Target, a DUF3168 domain-containing protein: MFEIKDNYLAAGDALTQLLEPLVMSQKLKKVYQANELSEVDERSQITPAAHVLYMGDMLADTAQGGNTSQIKQTWLVVLACRLSIHEGQAGELLVSLLNAIVGKFIAVDGQMLGPFVRVNSPIKPRFTKSHGYYPVAVSVQLRFKTS

Starting design, an 86-residue minibinder: SPPRRMRRAFVRAFRYLRNMARLLLGIDDDDDDDDDDDDDDHHHRRHRDGYALLFRIRSSIARSYYIYAQANGLDDDEDFFAALRQ

Structure prediction before any mutation:
Amino acid sequence: MFEIKDNYLAAGDALTQLLEPLVMSQKLKKVYQANELSEVDERSQITPAAHVLYMGDMLADTAQGGNTSQIKQTWLVVLACRLSIHEGQAGELLVSLLNAIVGKFIAVDGQMLGPFVRVNSPIKPRFTKSHGYYPVAVSVQLRFKTS
Amino acid sequence: SPPRRMRRAFVRAFRYLRNMARLLLGIDDDDDDDDDDDDDDHHHRRHRDGYALLFRIRSSIARSYYIYAQANGLDDDEDFFAALRQ
């Protein structure tokens, strides 16, 4: 089980790395993370894209013990497609995205982080005038201790 | 400092999620104070459900930061909670 040291949000970088093959194969043009982005601007958004978002412990299981060192993080990965260009491709892109992250592990700082387990998304697909958004929620169990 | 850098990362994570959630729930531009809209149950229910989700998101991120802060011996951080209110 991956142990968090300095970066409580390291799983976001892990998801981005798991999605990188889709960027290299040109199935995705961009993977967005929380950095300098303050808002999603549909006019300037590069698509097809995956957005990697931390949701906290919205699905945490408290039955595992009171003061445990194990935590369960929930992350949202949102596929964004422009409707005028990618309408017929969204289903295949979503399958590619799911295959890239669900059940997967990745090495971070010499430790294996994962697996990412698909869970119910609290947010449903949305179609704006210009874009379709397809959220996928995943959870990962991590170890966090006060040493 | 690593703990203050992590605090900034939590704030950025919250703001990004909140902004994406607003887009996905159709409550973009909450400054639209069109109070002359009729009481359309579908519009009111959608906005109420959307705001409830945004509140839960804020609470979830705040709890995660609290777990991190306790583990690292940080004081109650009014600056962090103030940043979440923005």

The site spans several target strands and their neighbouring loops. The binder's first helix lies against target residues including Tyr8, Val40, His51 and Tyr133, while its second reaches Tyr54, Asp57 and Phe144. All structures and binding effects here are computed, and none has been tested experimentally. Each mutant is built on the best design so far, called the parent.

## Mutant 1: I67R and Y68F

In the binder's second helix, Ile67 rests on target Phe144, and Tyr68 on target Tyr8 and Phe144. How do I67R and Y68F affect the bound state?

Prediction: It is stabilised, and both edits carry forward.

Arg67 forms a salt bridge with target Asp57, while Phe68 keeps the aromatic packing without the hydroxyl. The charge pair is a plausible source of the gain, though neither edit is tried alone.

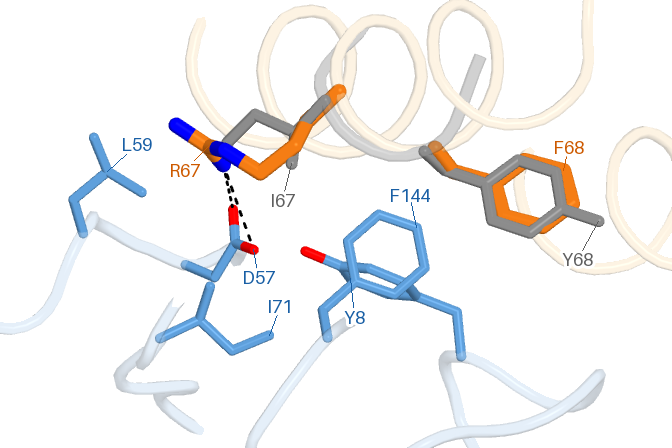
I67R and Y68F, with old side chains gray, new ones orange, and target residues including Tyr8, Asp57 and Phe144 blue. Each close-up shows one of several predicted models, with close polar atoms joined by dashes; only those that persist from model to model count as bonds in the text.

## Mutant 2: P2V and I57R

Neither binder Pro2, in the first helix, nor Ile57, in the second, steadily touches the target. Should we expect P2V with I57R to bind less well than the parent?

Prediction: Yes, much less well.

The replacements make no steady contact either, but others shift, and binder Leu23 loses its backbone hydrogen bond to target Arg126. The damage may be indirect.

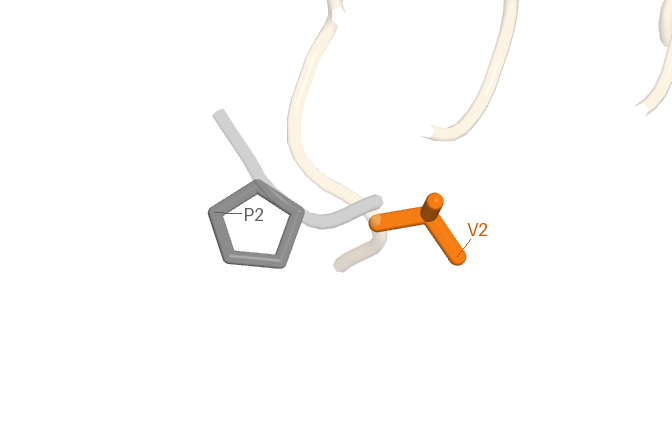
P2V, with the old binder laid onto the new pose and no target residue close enough to draw.

## Mutant 3: R15S and A71Q

Binder Arg15 grazes target Ser38, and Ala71 sits against target Phe144 and Thr146. Is R15S with A71Q an improvement?

Prediction: No, a large step backward.

No reliable bound structure emerges. Glutamine may be too long for the alanine's space, though R15S could also contribute.

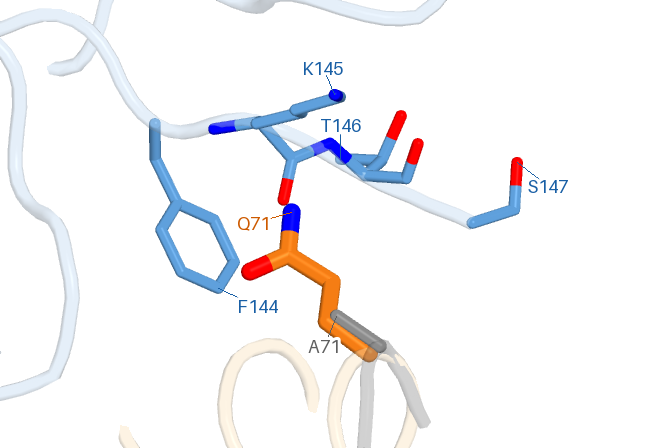
A71Q, laid onto the parent's pose, beside target Phe144, Thr146 and Ser147.

## Mutant 4: Y16N and L53V

Binder Tyr16 lies against target Tyr32, Ala34, Leu37 and Leu53, among others, and hydrogen bonds to His51. The binder's own Leu53 touches target Ile123. Will Y16N and L53V strengthen the grip?

Prediction: No, it is far weaker.

Asn16 manages only a hydrogen bond to the backbone of target Ala34, and Val53 just brushes target Pro122 and Ile123. Both smaller side chains probably leave surface uncovered.

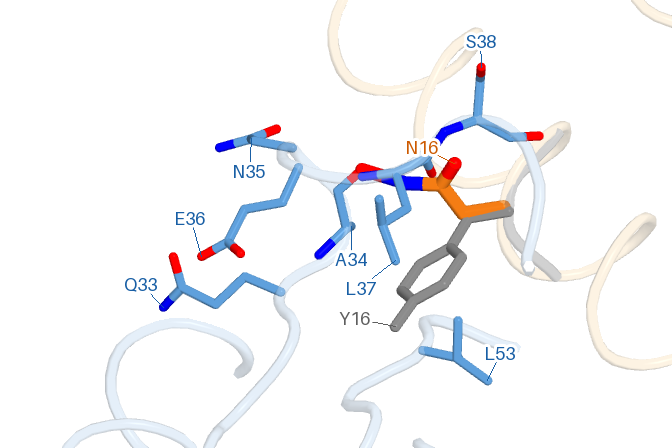
Y16N near target Ala34, Leu37 and Leu53.

## Mutant 5: N19S and L53F

Binder Asn19 hydrogen bonds to the backbone of target Ser38 and touches Glu39, while binder Leu53 meets target Ile123. What do N19S and L53F do to the bound state?

Prediction: They stabilise it, making this the new parent.

Ser19 keeps the Glu39 contact and bonds to the backbone of target Val40 instead. Phe53 stays on target Ile123. Elsewhere, binder Arg5 gains a salt bridge with target Asp6, and binder Phe10 reaches target Tyr54. The shorter polar group and larger hydrophobe may together seat the helices better.

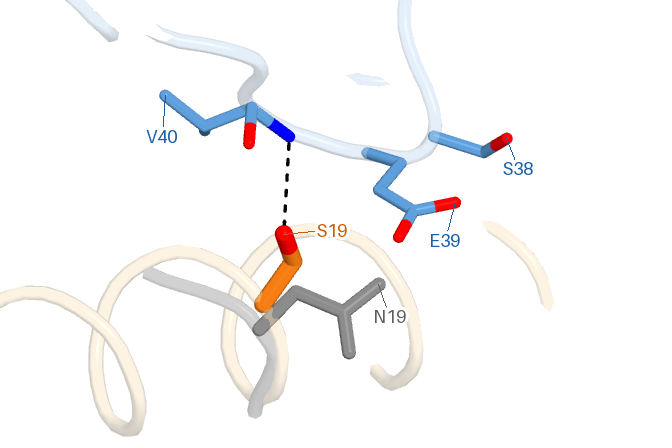
N19S beside target Ser38, Glu39 and Val40.

## Mutant 6: I57R and A71S

Binder Ile57 skims target Met55. Ala71 touches target Phe144 and Thr146, and its backbone bonds to Ser147. Would we anticipate weaker binding from I57R with A71S?

Prediction: Yes, much weaker.

Neither new residue holds a steady contact, and binder Phe53 leaves target Ile123. Both mutants carrying Arg57 fare badly, making it a suspect, but serine may also suit Phe144 less well than alanine does.

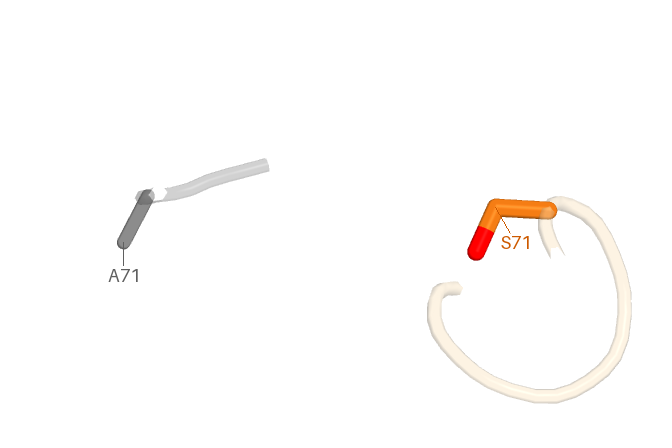
A71S, with the old binder laid onto the new pose and no target residue near enough to show.

## Mutant 7: L25F and N72H

Binder Leu25 lightly touches target Arg126, and Asn72 has no steady partner. Do L25F and N72H improve on the parent?

Prediction: No, they are roughly equal, so the parent stays.

Phe25 reaches target Ile123, while His72 bonds to target Asp6 and leans on Phe144. However, binder Arg5 loses its salt bridge and Phe10 leaves target Tyr54, so gains and losses may cancel.

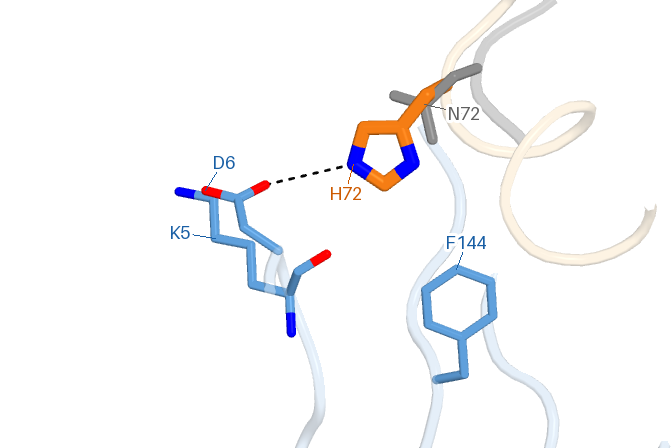
N72H near target Lys5, Asp6 and Phe144.

## Mutant 8: Q70S and N72H

Binder Gln70 and Asn72, in the second helix, both lack steady target contacts. Will Q70S with N72H engage the target more strongly?

Prediction: No, about as strongly.

Ser70 stays unengaged and His72 again meets target Phe144. The same Arg5 and Phe10 contacts disappear, suggesting another even trade.

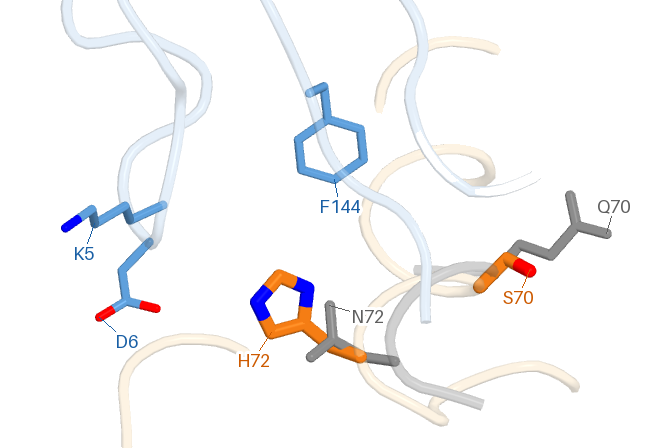
N72H and Q70S, with target Lys5, Asp6 and Phe144.

## Mutant 9: M20Q and I57V

Binder Met20 nestles among target Val40, His51, Leu53 and Val78, while Ile57 grazes target Met55. How does the bound state respond to M20Q and I57V?

Prediction: It is strongly destabilised.

The complex cannot be modelled with confidence. Glutamine is about methionine's size, but burying its amide in a mostly greasy patch is probably costly. The effect of I57V cannot be separated.

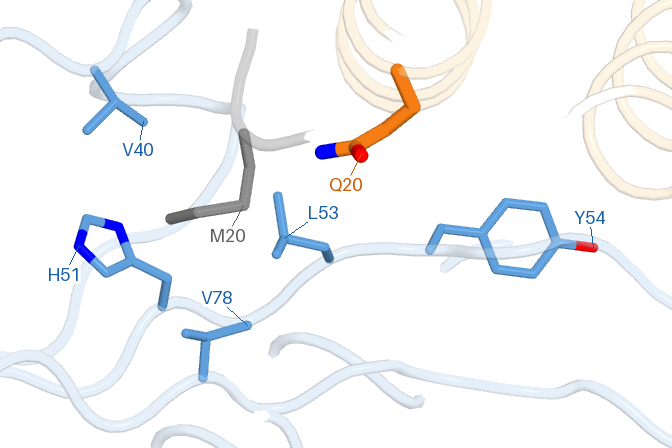
M20Q, laid onto the parent's pose, among target Val40, His51, Leu53 and Val78.

## Mutant 10: L25F and D37G

Binder Leu25 brushes target Arg126, and Asp37 sits in a binder loop with no steady target contact. Should L25F with D37G bind less well?

Prediction: No, comparable binding is expected.

Gly37 has no steady partner either. Phe25 again finds target Ile123, but binder Arg5 loses its salt bridge and Phe10 loses packing, which may offset the benefit.

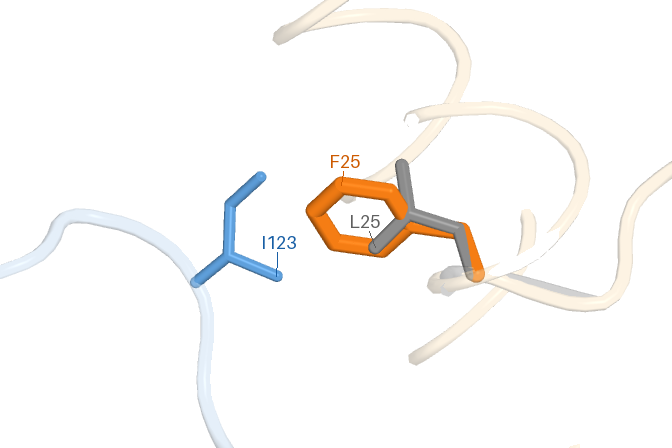
L25F beside target Ile123.

## Mutant 11: M6V and L23Y

Binder Met6 covers target Asn7, Tyr8 and Leu9. Leu23 fits against target Val40, Glu42 and Tyr133, its backbone bonded to Arg126. Is M6V with L23Y a step forward?

Prediction: No, a long step back.

No convincing pose is found. Valine may lack methionine's reach, and tyrosine may crowd the leucine's space.

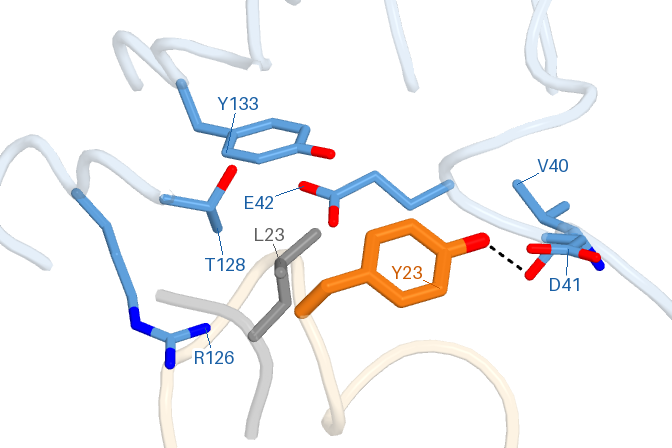
L23Y near target Val40, Glu42, Arg126 and Tyr133.

## Mutant 12: L23V and R67E

Binder Leu23 meets target Val40, Glu42 and Tyr133. Arg67 pairs with target Asp57 and lies along Leu59 and Phe144. Will L23V and R67E tighten binding?

Prediction: No, they loosen it greatly.

Val23 touches target Arg126 and Tyr133 but no longer Val40 or Glu42. Glu67 holds no steady contact, plausibly because target Asp57 repels it.

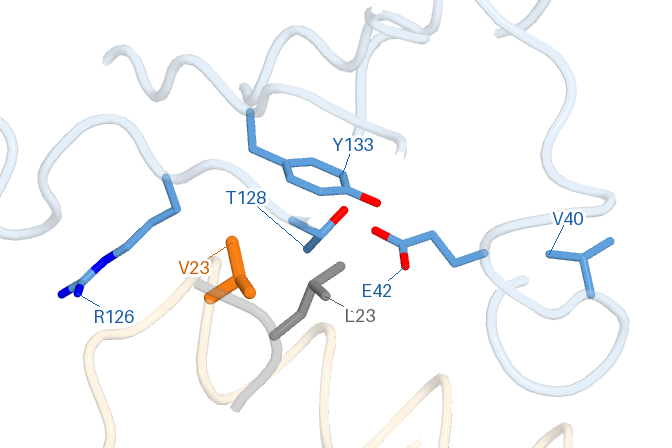
L23V with target Val40, Glu42, Arg126 and Tyr133.

## Mutant 13: A9G and S64N

Binder Ala9 only skims target Leu9, while Ser64 hydrogen bonds to target Tyr54 and Asp57. What is the impact of A9G and S64N on the bound state?

Prediction: It becomes far less stable.

The modelled placement is unreliable. Asparagine may be too large to reproduce serine's close hydrogen bonds, and glycine tends to weaken helices.

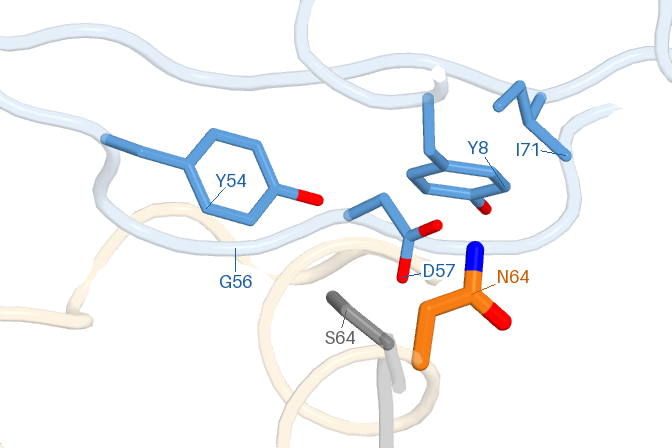
S64N, laid onto the parent's pose, near target Tyr54, Gly56 and Asp57.

## Mutant 14: L23M and R67E

Binder Leu23 rests on target Val40, Glu42 and Tyr133, and Arg67 forms its salt bridge with target Asp57. Would we expect L23M with R67E to trail the parent?

Prediction: Yes, by a wide margin.

Met23 preserves the leucine's contacts, including the backbone bond to target Arg126, while Glu67 again disengages. That points to the charge reversal as the likelier cause.

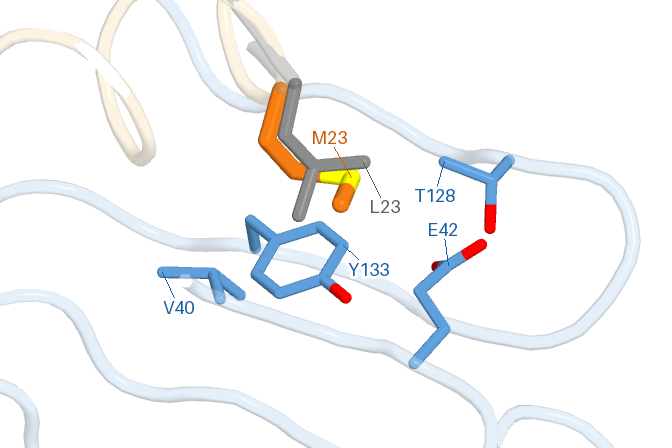
L23M against target Val40, Glu42 and Tyr133.

## Mutant 15: A9G and L23F

In the first helix, binder Ala9 grazes target Leu9, and Leu23 sits against target Val40, Glu42 and Tyr133. Do A9G and L23F make a better binder?

Prediction: No, a much worse one.

No dependable pose results. As with tyrosine, a ring may not fit at position 23, but Gly9 also appears in another poor mutant, so the blame is unresolved.

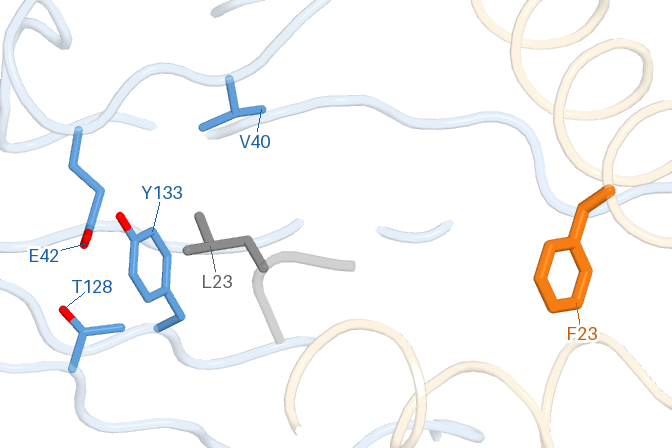
L23F, laid onto the parent's pose, near target Val40, Glu42 and Tyr133.

## Mutant 16: F10A and L17I

Binder Phe10 contacts target Tyr8, Leu9 and Tyr54, and Leu17 touches target Met55. Will F10A and L17I let the binder hold on more strongly?

Prediction: No, far less strongly.

The binder has no well-defined placement. Removing the ring probably leaves a gap, and isoleucine's branching could also disturb the fit.

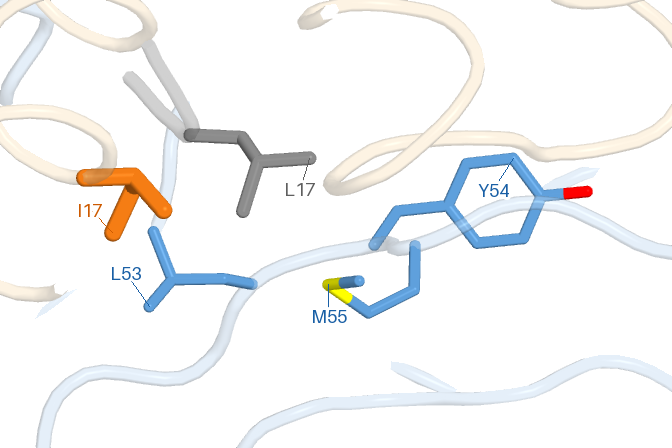
L17I, laid onto the parent's pose, by target Leu53, Tyr54 and Met55.

## Mutant 17: R67M and F68M

Binder Arg67 pairs with target Asp57, and Phe68 lies against target Asp6, Tyr8 and Phe144. Where do R67M and F68M leave the bound state?

Prediction: It is greatly destabilised.

The bound structure is too uncertain to read. Methionine offers neither a charge nor a flat ring, so both the salt bridge and the aromatic fit are presumably lost.

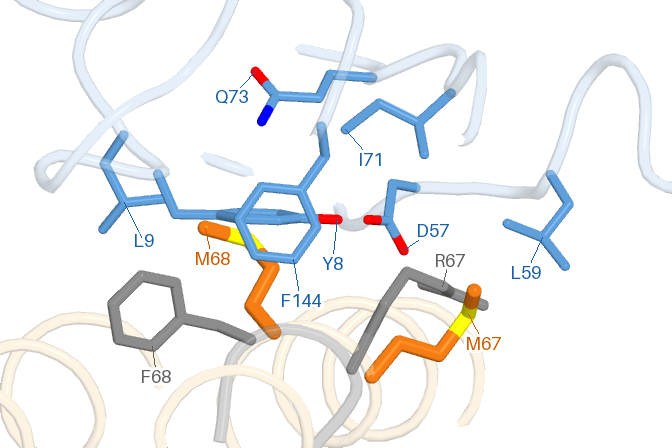
R67M and F68M, laid onto the parent's pose, near target Tyr8, Asp57, Leu59 and Phe144.

## Mutant 18: Y16Q and M20Q

Binder Tyr16 and Met20 sit a helical turn apart, sharing target Val40, His51 and Leu53. Is weaker binding anticipated for Y16Q with M20Q?

Prediction: Yes, far weaker.

No trustworthy complex emerges. Echoing earlier edits at these positions, polar amides seem poor substitutes for large side chains that cover hydrophobic surface.

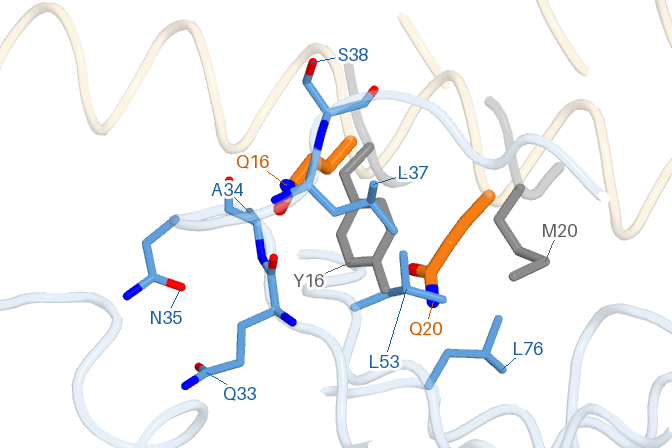
Y16Q and M20Q, laid onto the parent's pose, near target Ala34, Leu37 and Leu53.

## What this target wants

The best design is mutant 5, carrying N19S, L53F, I67R and Y68F. It has a confidently modelled interface and is predicted to bind far better than the start.

Its sequence: SPPRRMRRAFVRAFRYLRSMARLLLGIDDDDDDDDDDDDDDHHHRRHRDGYAFLFRIRSSIARSYYRFAQANGLDDDEDFFAALRQ

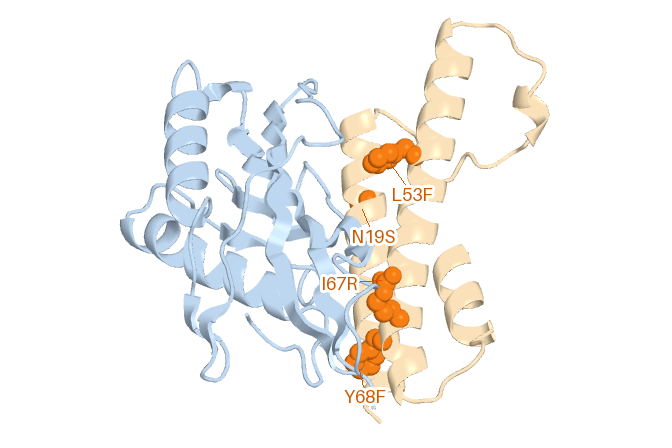
The final complex, with the target pale blue, the binder pale orange and side chains that differ from the start as orange spheres.

Because edits come in pairs, single-position preferences are inferences. On the binder's first helix, the predictions favor large, mostly hydrophobic side chains: Met6 and Phe10 by target Tyr8, Tyr16 and Met20 over target His51 and Leu53, and Leu23 against target Val40 and Tyr133. A small serine at 19 suits the neighbouring target backbone.

On the second helix, they favor Phe53 on target Ile123, Ser64 bonding to target Tyr54 and Asp57, a positive Arg67 beside that same aspartate, and an aromatic Phe68 and compact Ala71 against target Phe144.

Extra contacts from binder positions 25 and 72 bring no clear predicted gain. The predictions argue against polar amides at 16 and 20, rings at 23, glycine at 9, arginine at 57, larger or more polar residues at 71, and a negative charge at 67.